# Replacing residues in an antibody Fv against bacterial ribosomal protein uL18

The target, large ribosomal subunit protein uL18: MATARDRKRKKIRAKISGTSTRPRLSVFKSNTAIYAQLIDDEKASTLVSASGSDAGKVGQEIAKKAIAKKINKIVFDRGGYIYTGKILALAEGARKAGLKF

The starting Fv: VH: QVQLQQWGAGLLKPSETLSLTCAVYGGSRGIIVISWIRQPPGKGLEWIGEIFNNGFPTYNPSLKSRVTISVDTSKNQFSLKLSSVTAADTAVYYCARLSKDGNGTFWENWGQGTLVTVSS VL: DVVMTQSPLSLPVTPGEPASISCRSSQSLLGEDGYYSLDWYLQKPGQSPQLLIYLVSNRASGVPDRFSGSGSGTDFTLKISRVEAEDVGVYYCMQGVGGQYTFGQGTKVEIK

Backbone model:
Amino acid sequence: MATARDRKRKKIRAKISGTSTRPRLSVFKSNTAIYAQLIDDEKASTLVSASGSDAGKVGQEIAKKAIAKKINKIVFDRGGYIYTGKILALAEGARKAGLKF
Amino acid sequence: QVQLQQWGAGLLKPSETLSLTCAVYGGSRGIIVISWIRQPPGKGLEWIGEIFNNGFPTYNPSLKSRVTISVDTSKNQFSLKLSSVTAADTAVYYCARLSKDGNGTFWENWGQGTLVTVSS
Amino acid sequence: DVVMTQSPLSLPVTPGEPASISCRSSQSLLGEDGYYSLDWYLQKPGQSPQLLIYLVSNRASGVPDRFSGSGSGTDFTLKISRVEAEDVGVYYCMQGVGGQYTFGQGTKVEIK
Repeated sequence: MATARDRKRKKIRAKISGTSTRPRLSVFKSNTAIYAQLIDDEKASTLVSASGSDAGKVGQEIAKKAIAKKINKIVFDRGGYIYTGKILALAEGARKAGLKF
Repeated sequence: QVQLQQWGAGLLKPSETLSLTCAVYGGSRGIIVISWIRQPPGKGLEWIGEIFNNGFPTYNPSLKSRVTISVDTSKNQFSLKLSSVTAADTAVYYCARLSKDGNGTFWENWGQGTLVTVSS
Repeated sequence: DVVMTQSPLSLPVTPGEPASISCRSSQSLLGEDGYYSLDWYLQKPGQSPQLLIYLVSNRASGVPDRFSGSGSGTDFTLKISRVEAEDVGVYYCMQGVGGQYTFGQGTKVEIK
């Protein structure tokens, strides 16, 4: 059975869902890099992804890839992270490059 | 519940390429980050690198020239290759999944370990 | 590179008594987000490592409250308030600052 932490994570994700036209921007921060993907939860598929050490550039890159696929609206899933630091930088990079959320 | 299973050849000759696979079962959809970590017999732990399940690896600088970490995204199977092995590469090799809680990032799930011995 | 130094390297203990393990880093472990990136792992005999403590003082799920972590800057401590026989194994501190992960040498805890 999942731990209490795992249950909390599942609960958060259940409230946030993406589609092919408004996918979910999912982020993960490790100590070496920040990872991002746009997910269509209805099809259980990843539409685009980006990663790197510079969160602002990762945000710009994923936005550029999304726009190339005619996606400009997304649902941002902070994944339980506090909206500061690298998470904020990624989100601002994506917005500056044209994603709406 | 997340489980990691590893396999690969355990006995190598010098100059061969180490090749191990880690399969991830269960757990959450979305981002999966797998690290490879090794432990020489009777010694401590050394991080080798990590990979995002859509194919973006990062590596320990000390091993970067010899290491390739990759993923088969359709099967959630993650591979470690280490070229030009020597006796110094003899170790138990682990795969481990990174998880998070708040701003904490840590290896929550570990594979069973695979002893790789490089003959002298 | 960040060098992680544990002491003692060997810690024989008597069940029921407290134990303390020190971990020092060659530089501050304070990350850009204001958190110290210092974790503790336990490797019991014949097993894979398991998480005990993350971000200095947060116990992982299922970890008994006899385990506690503290510290700041470059000096960190893991304490076991009352050692039990199941606590034997090798304890590692680990830092995640500077774009890679580095472990201490390990502290072997064993019953006297």

The site centres on target strands carrying F28, Y35, Q37 and S49, flanked by the S30–A33 loop and a helix bearing R5 and R9. Target residues have no prefix, while H: and L: mark the binder's heavy and light chains, each numbered sequentially. All structures and binding outcomes here are computed, not measured. Each candidate is made from, and compared with, the best design so far, called the template.

## E to M at position H:50, T to F at position H:105

H:E50 hydrogen-bonds to S30, T32 and Y35, while H:T105 touches F28 and bonds to the K29 backbone. Do these replacements disrupt association?

Yes, predicted binding is far weaker, with no reliable pose. Both remove hydrogen-bonding groups, a likely cause, though their effects cannot be separated.

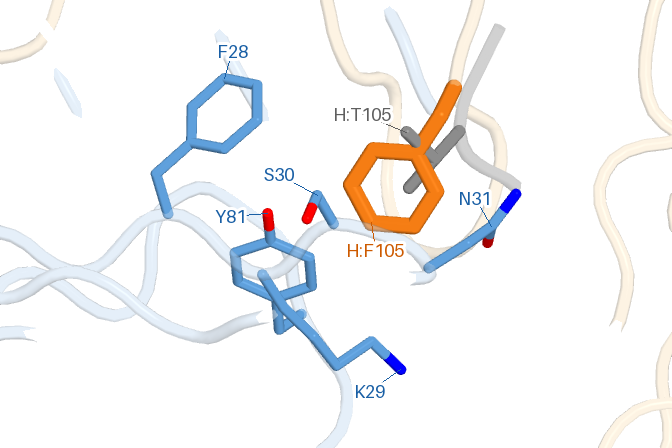
T to F at position H:105 near F28 and K29, with the old side chain gray, the new orange and target residues blue. Throughout, dashed lines are the polar contacts of just the one model drawn; the text goes by what most predictions agree on, which may be fewer bonds.

## S to K at position H:28, G to H at position L:99, Y to D at position L:101

H:S28 hydrogen-bonds to R13. In CDR-L3, L:G99 grazes N31 and T32, while L:Y101 rests on both and bonds to the N31 backbone. What would you expect?

Expect much weaker binding. No dependable pose emerges; losing the aromatic cover or crowding the target loop could be responsible.

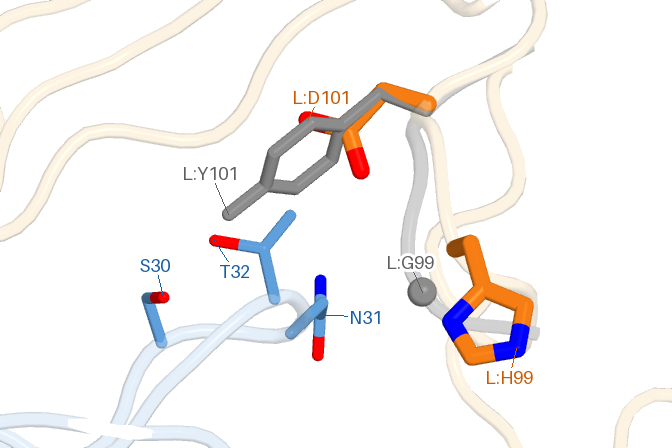
Y to D at position L:101 and G to H at position L:99, overlaid on the template's pose near N31 and T32.

## G to A at position H:102, S to E at position L:61, Y to S at position L:101

H:G102 brushes G80 and Y81, L:S61 brushes R5, and L:Y101 covers N31 and T32. In short, what is the expected effect?

It is expected to diminish binding, and the pose is uncertain. The tyrosine, with the most contact to lose, is the main suspect.

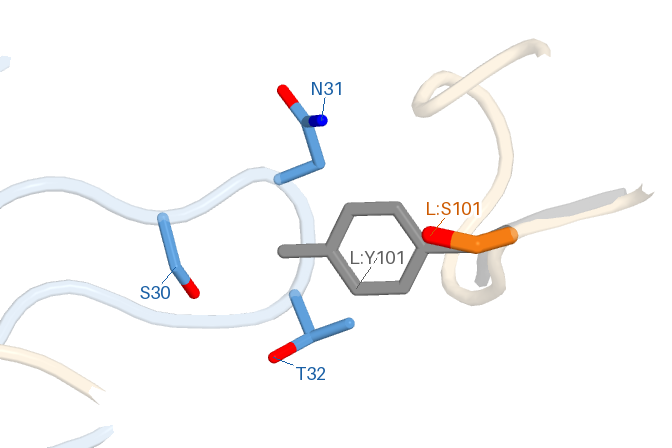
Y to S at position L:101, overlaid on the template's pose near N31 and T32.

## S to N at position L:37

L:S37, in CDR-L1, only just reaches N31. In what direction, if any, would asparagine move binding?

Predicted binding stays put, and so does the template. Asparagine also just reaches N31, suggesting a tolerant edge position, although H:K100 loses its bond to the G79 backbone.

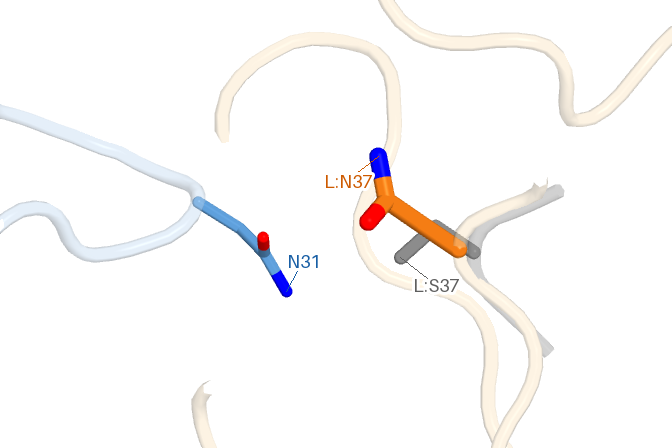
S to N at position L:37, beside N31.

## R to F at position H:29

H:R29, in CDR-H1, has no stable target contact. How would phenylalanine change the interaction?

It is predicted to strengthen it, and this candidate becomes the template. The ring lies against I39, A44 and S45, probably burying a largely nonpolar patch that flexible, charged arginine leaves unused.

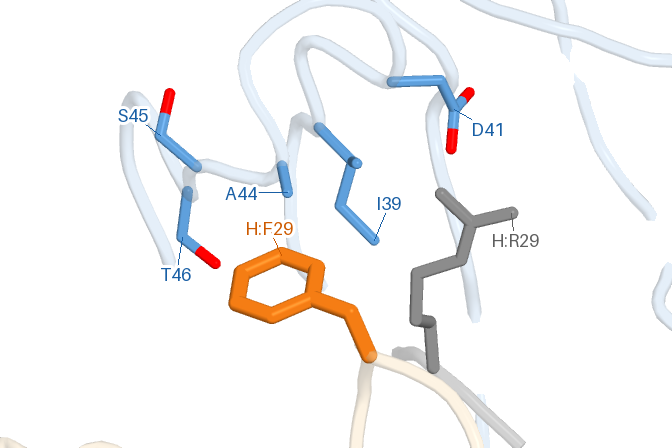
R to F at position H:29, near I39, A44 and S45.

## F to L at position H:29

H:F29 now spans I39, A44 and S45. Does leucine disrupt association?

Yes, modelled binding weakens. Leucine keeps I39 and A44 but misses S45, so the patch seems to reward the ring's reach as well as its hydrophobicity.

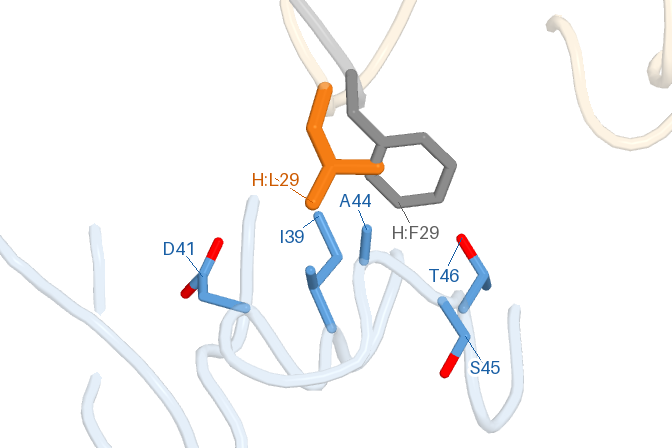
F to L at position H:29, near I39, A44 and S45.

## I to L at position H:31, F to L at position H:52, D to R at position L:33

H:I31 contacts S26–F28, Y35 and Q37; H:F52 contacts Y35, Q37, S49 and S51; L:D33 forms a salt bridge with K29. What would you expect?

Expect far weaker binding, without a trustworthy pose. Arginine may repel K29, and the leucines may fit the strands poorly, but no cause is isolated.

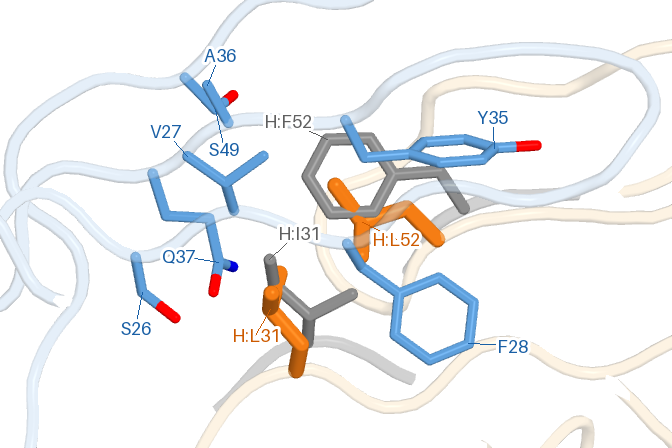
I to L at position H:31 and F to L at position H:52, near F28, Y35 and Q37.

## F to Y at position H:56, T to V at position H:58, D to E at position H:101

In CDR-H2, H:F56 lies on S51 and G52, and H:T58 touches and hydrogen-bonds to T32. H:D101, in CDR-H3, lacks a steady partner. Briefly, what should happen?

The set is expected to enhance binding, and all three enter the template. H:Y56 adds contact with Y35, and H:V58 touches T32 without the bond, while H:E50 stops packing against T32. H:E101 meets R5 and forms a salt bridge with K8. Glutamate's extra length plausibly brings its charge to the basic helix, but the credit belongs to the set.

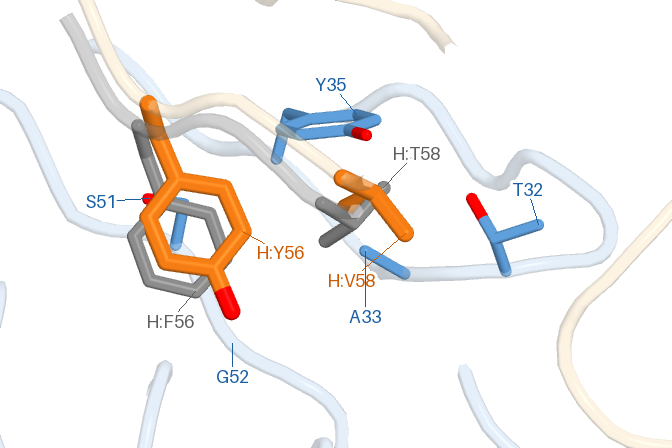
F to Y at position H:56 and T to V at position H:58, near T32, Y35 and S51.

## F to L at position H:29, F to Y at position H:52

H:F29 covers I39, A44 and S45, and H:F52 covers Y35, Q37, S49 and S51. Which way, if any, would binding move?

Downward, in the prediction. H:Y52 keeps its neighbours and adds hydrogen bonds to Q37 and the A36 backbone, but H:L29 misses S45 and H:I31 loses S26. Leucine is already unfavorable alone, and the new bonds apparently fail to compensate.

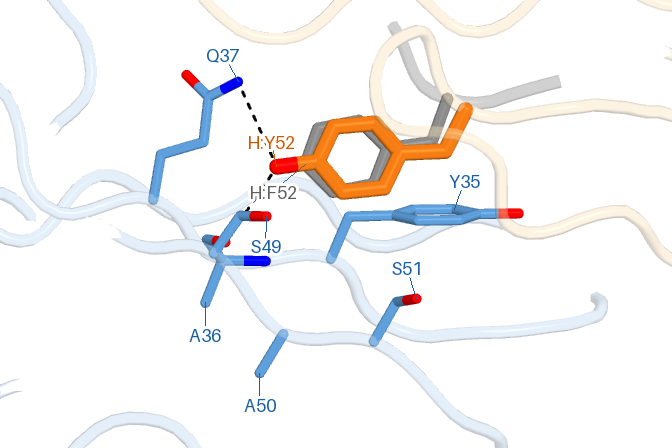
F to Y at position H:52, near A36 and Q37.

## F to Y at position H:52, E to D at position L:32

H:F52 has those same strand contacts, and L:E32, in CDR-L1, forms a salt bridge with K86. How would this pair change the interaction?

It is predicted to weaken it. Tyrosine makes the same new bonds, and H:I31 again loses S26. The shorter L:D32 merely skims G85 and K86. Either the lost bridge or disturbed strand packing could explain the decline.

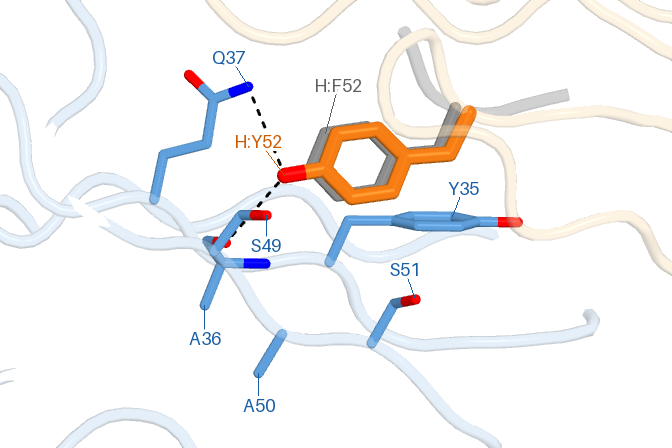
F to Y at position H:52, with Y35, Q37 and S49.

## Y to W at position H:56, T to G at position H:105, S to N at position L:61

H:Y56 touches Y35, S51 and G52, H:T105 holds F28 and the K29 backbone, and L:S61 grazes R5. Do these replacements disrupt association?

Yes, computed binding falls sharply. H:W56 loses Y35, H:G105 only brushes N31, and L:N61 has no lasting contact. Elsewhere, H:F29 loses I39 and H:K100 loses G79. Glycine may loosen CDR-H3, though the bulkier tryptophan could also contribute.

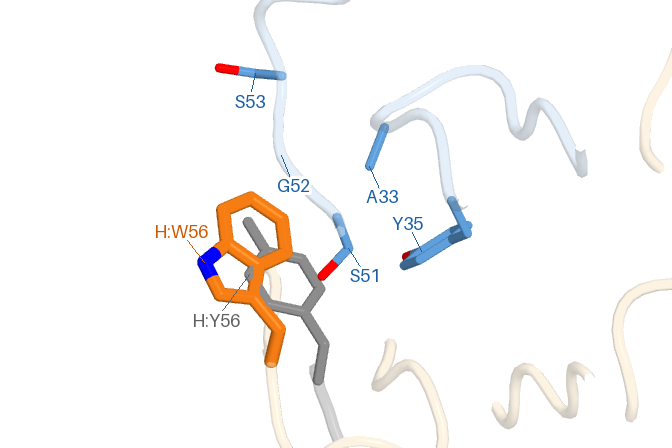
Y to W at position H:56, near Y35, S51 and G52.

## N to L at position H:54, A to F at position L:60

H:N54, in CDR-H2, hydrogen-bonds to S49 in this template, while L:A60, in CDR-L2, makes no consistent contact. What would you expect?

Expect stronger binding; both join the template. H:L54 settles against Q37 and T46, and L:F60 against R5, although H:F52 loses S51. Polar side chains have carbon surfaces too, and covering them may outweigh the lost hydrogen bond. Neither replacement is tested alone.

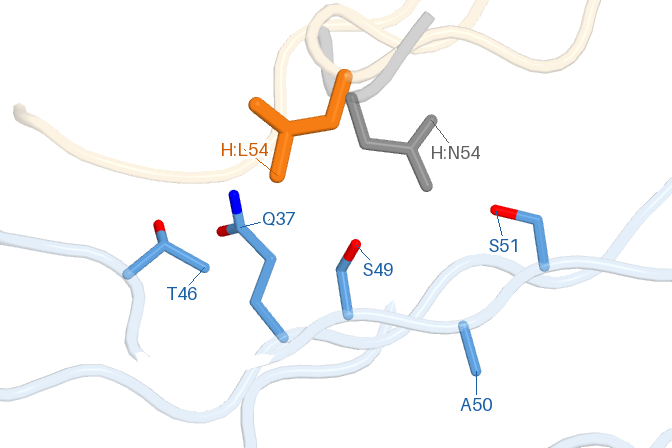
N to L at position H:54, near Q37, T46 and S49.

## I to V at position H:31, V to P at position H:33, L to F at position H:54

H:I31 spans S26–F28, Y35 and Q37, its backbone bonding to Q37. H:V33 touches F28 and Y35, and H:L54 touches Q37 and T46. In brief, what is the expected effect?

It is expected to diminish binding. H:V31 retains only packing with F28 and Q37, and L:S37 loses a hydrogen bond to N31. H:P33 keeps both neighbours, H:F54 adds S49, H:Y56 gains A33 and H:N103 packs against I82. The shrunken footprint at H:31 may outweigh those gains.

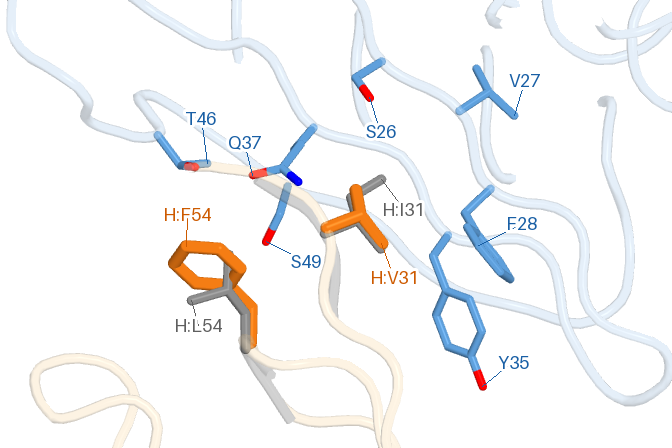
I to V at position H:31 and L to F at position H:54, near F28, Q37 and T46.

## F to W at position L:60

L:F60 leans on R5. In what direction, if any, would tryptophan move binding?

Predicted binding stays about level, so the template keeps phenylalanine. Tryptophan has no steady contact, and H:I31 loses Y35. This suggests that the ring's contact with R5 contributes little.

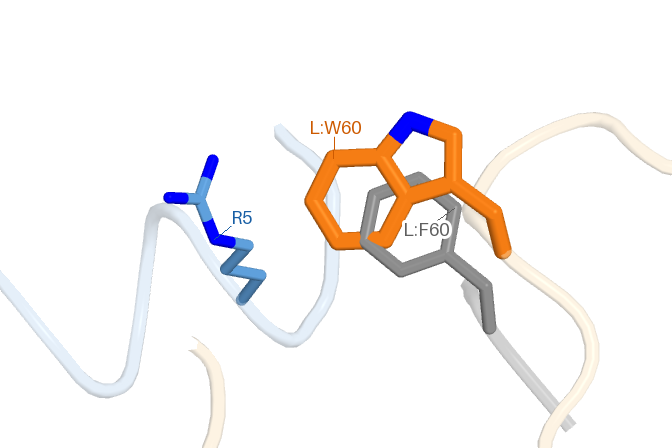
F to W at position L:60, with R5.

## L to I at position H:54

H:L54 rests against Q37 and T46. How would its isomer change the interaction?

It would weaken it, by prediction. Isoleucine touches S49 instead, while H:I31 loses Y35 and H:E50 regains packing with T32. Branching nearer the backbone probably steers the side chain away from the surface leucine covers.

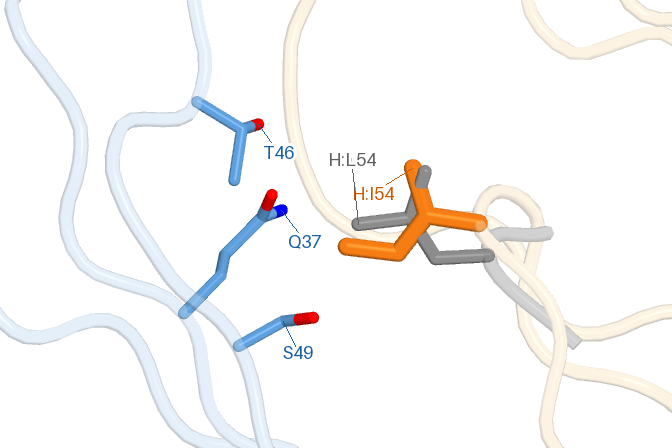
L to I at position H:54, near Q37, T46 and S49.

## V to M at position H:58, N to K at position H:103, F to H at position L:60

H:V58 touches T32, H:N103 hydrogen-bonds to the I82 backbone, and L:F60 meets R5. Do these replacements disrupt association?

Yes, predicted binding is far weaker. H:M58 adds A33, H:K103 touches I82 without the bond, and L:H60 leaves R5. H:Y56 gains packing and hydrogen bonds at S49, but H:F52 loses S49, and H:I31 loses Y35 and its backbone bond to Q37. Such widespread changes suggest a shifted fit, with no single replacement clearly responsible.

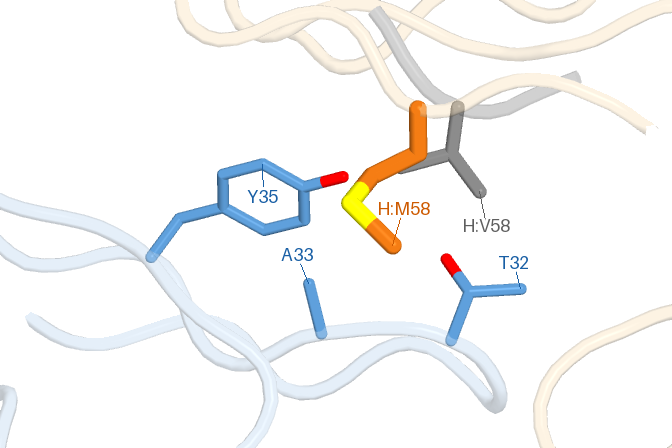
V to M at position H:58, near T32, A33 and Y35.

## The resulting design and what the target wants

The best design, predicted to bind far better than the start: VH: QVQLQQWGAGLLKPSETLSLTCAVYGGSFGIIVISWIRQPPGKGLEWIGEIFNLGYPVYNPSLKSRVTISVDTSKNQFSLKLSSVTAADTAVYYCARLSKEGNGTFWENWGQGTLVTVSS VL: DVVMTQSPLSLPVTPGEPASISCRSSQSLLGEDGYYSLDWYLQKPGQSPQLLIYLVSNRFSGVPDRFSGSGSGTDFTLKISRVEAEDVGVYYCMQGVGGQYTFGQGTKVEIK

It carries R to F at position H:29, N to L at H:54, F to Y at H:56, T to V at H:58, D to E at H:101 and A to F at L:60.

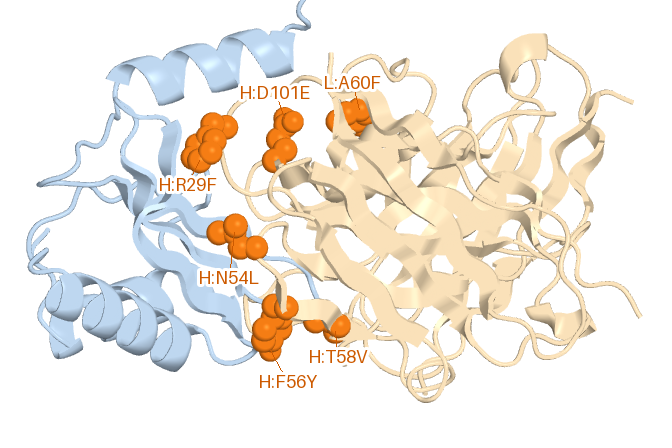
The final complex, with the target pale blue, the binder pale orange and side chains that differ from the start as orange spheres.

The predictions favor closely fitted hydrophobic side chains across the target's strands. The clearest cases are phenylalanine at H:29, over I39, A44 and S45, and leucine at H:54, over Q37 and T46. Combined replacements give less direct support to H:I31, H:F52, H:Y56 and H:V58.

Around that core, the predictions favor keeping the hydrogen bonds of H:E50, H:T105 and L:Y101 to the K29–T32 stretch, and that of H:N103 to I82. The favored designs also place acidic side chains near basic ones: H:E101 and H:E108 by the helix, L:D33 by K29 and L:E32 by K86.

They argue against shrinking the core side chains, stripping those polar anchors or placing positive charge opposite K29. Even a swap between isomers can weaken modelled binding, and added hydrogen bonds do not guarantee a gain.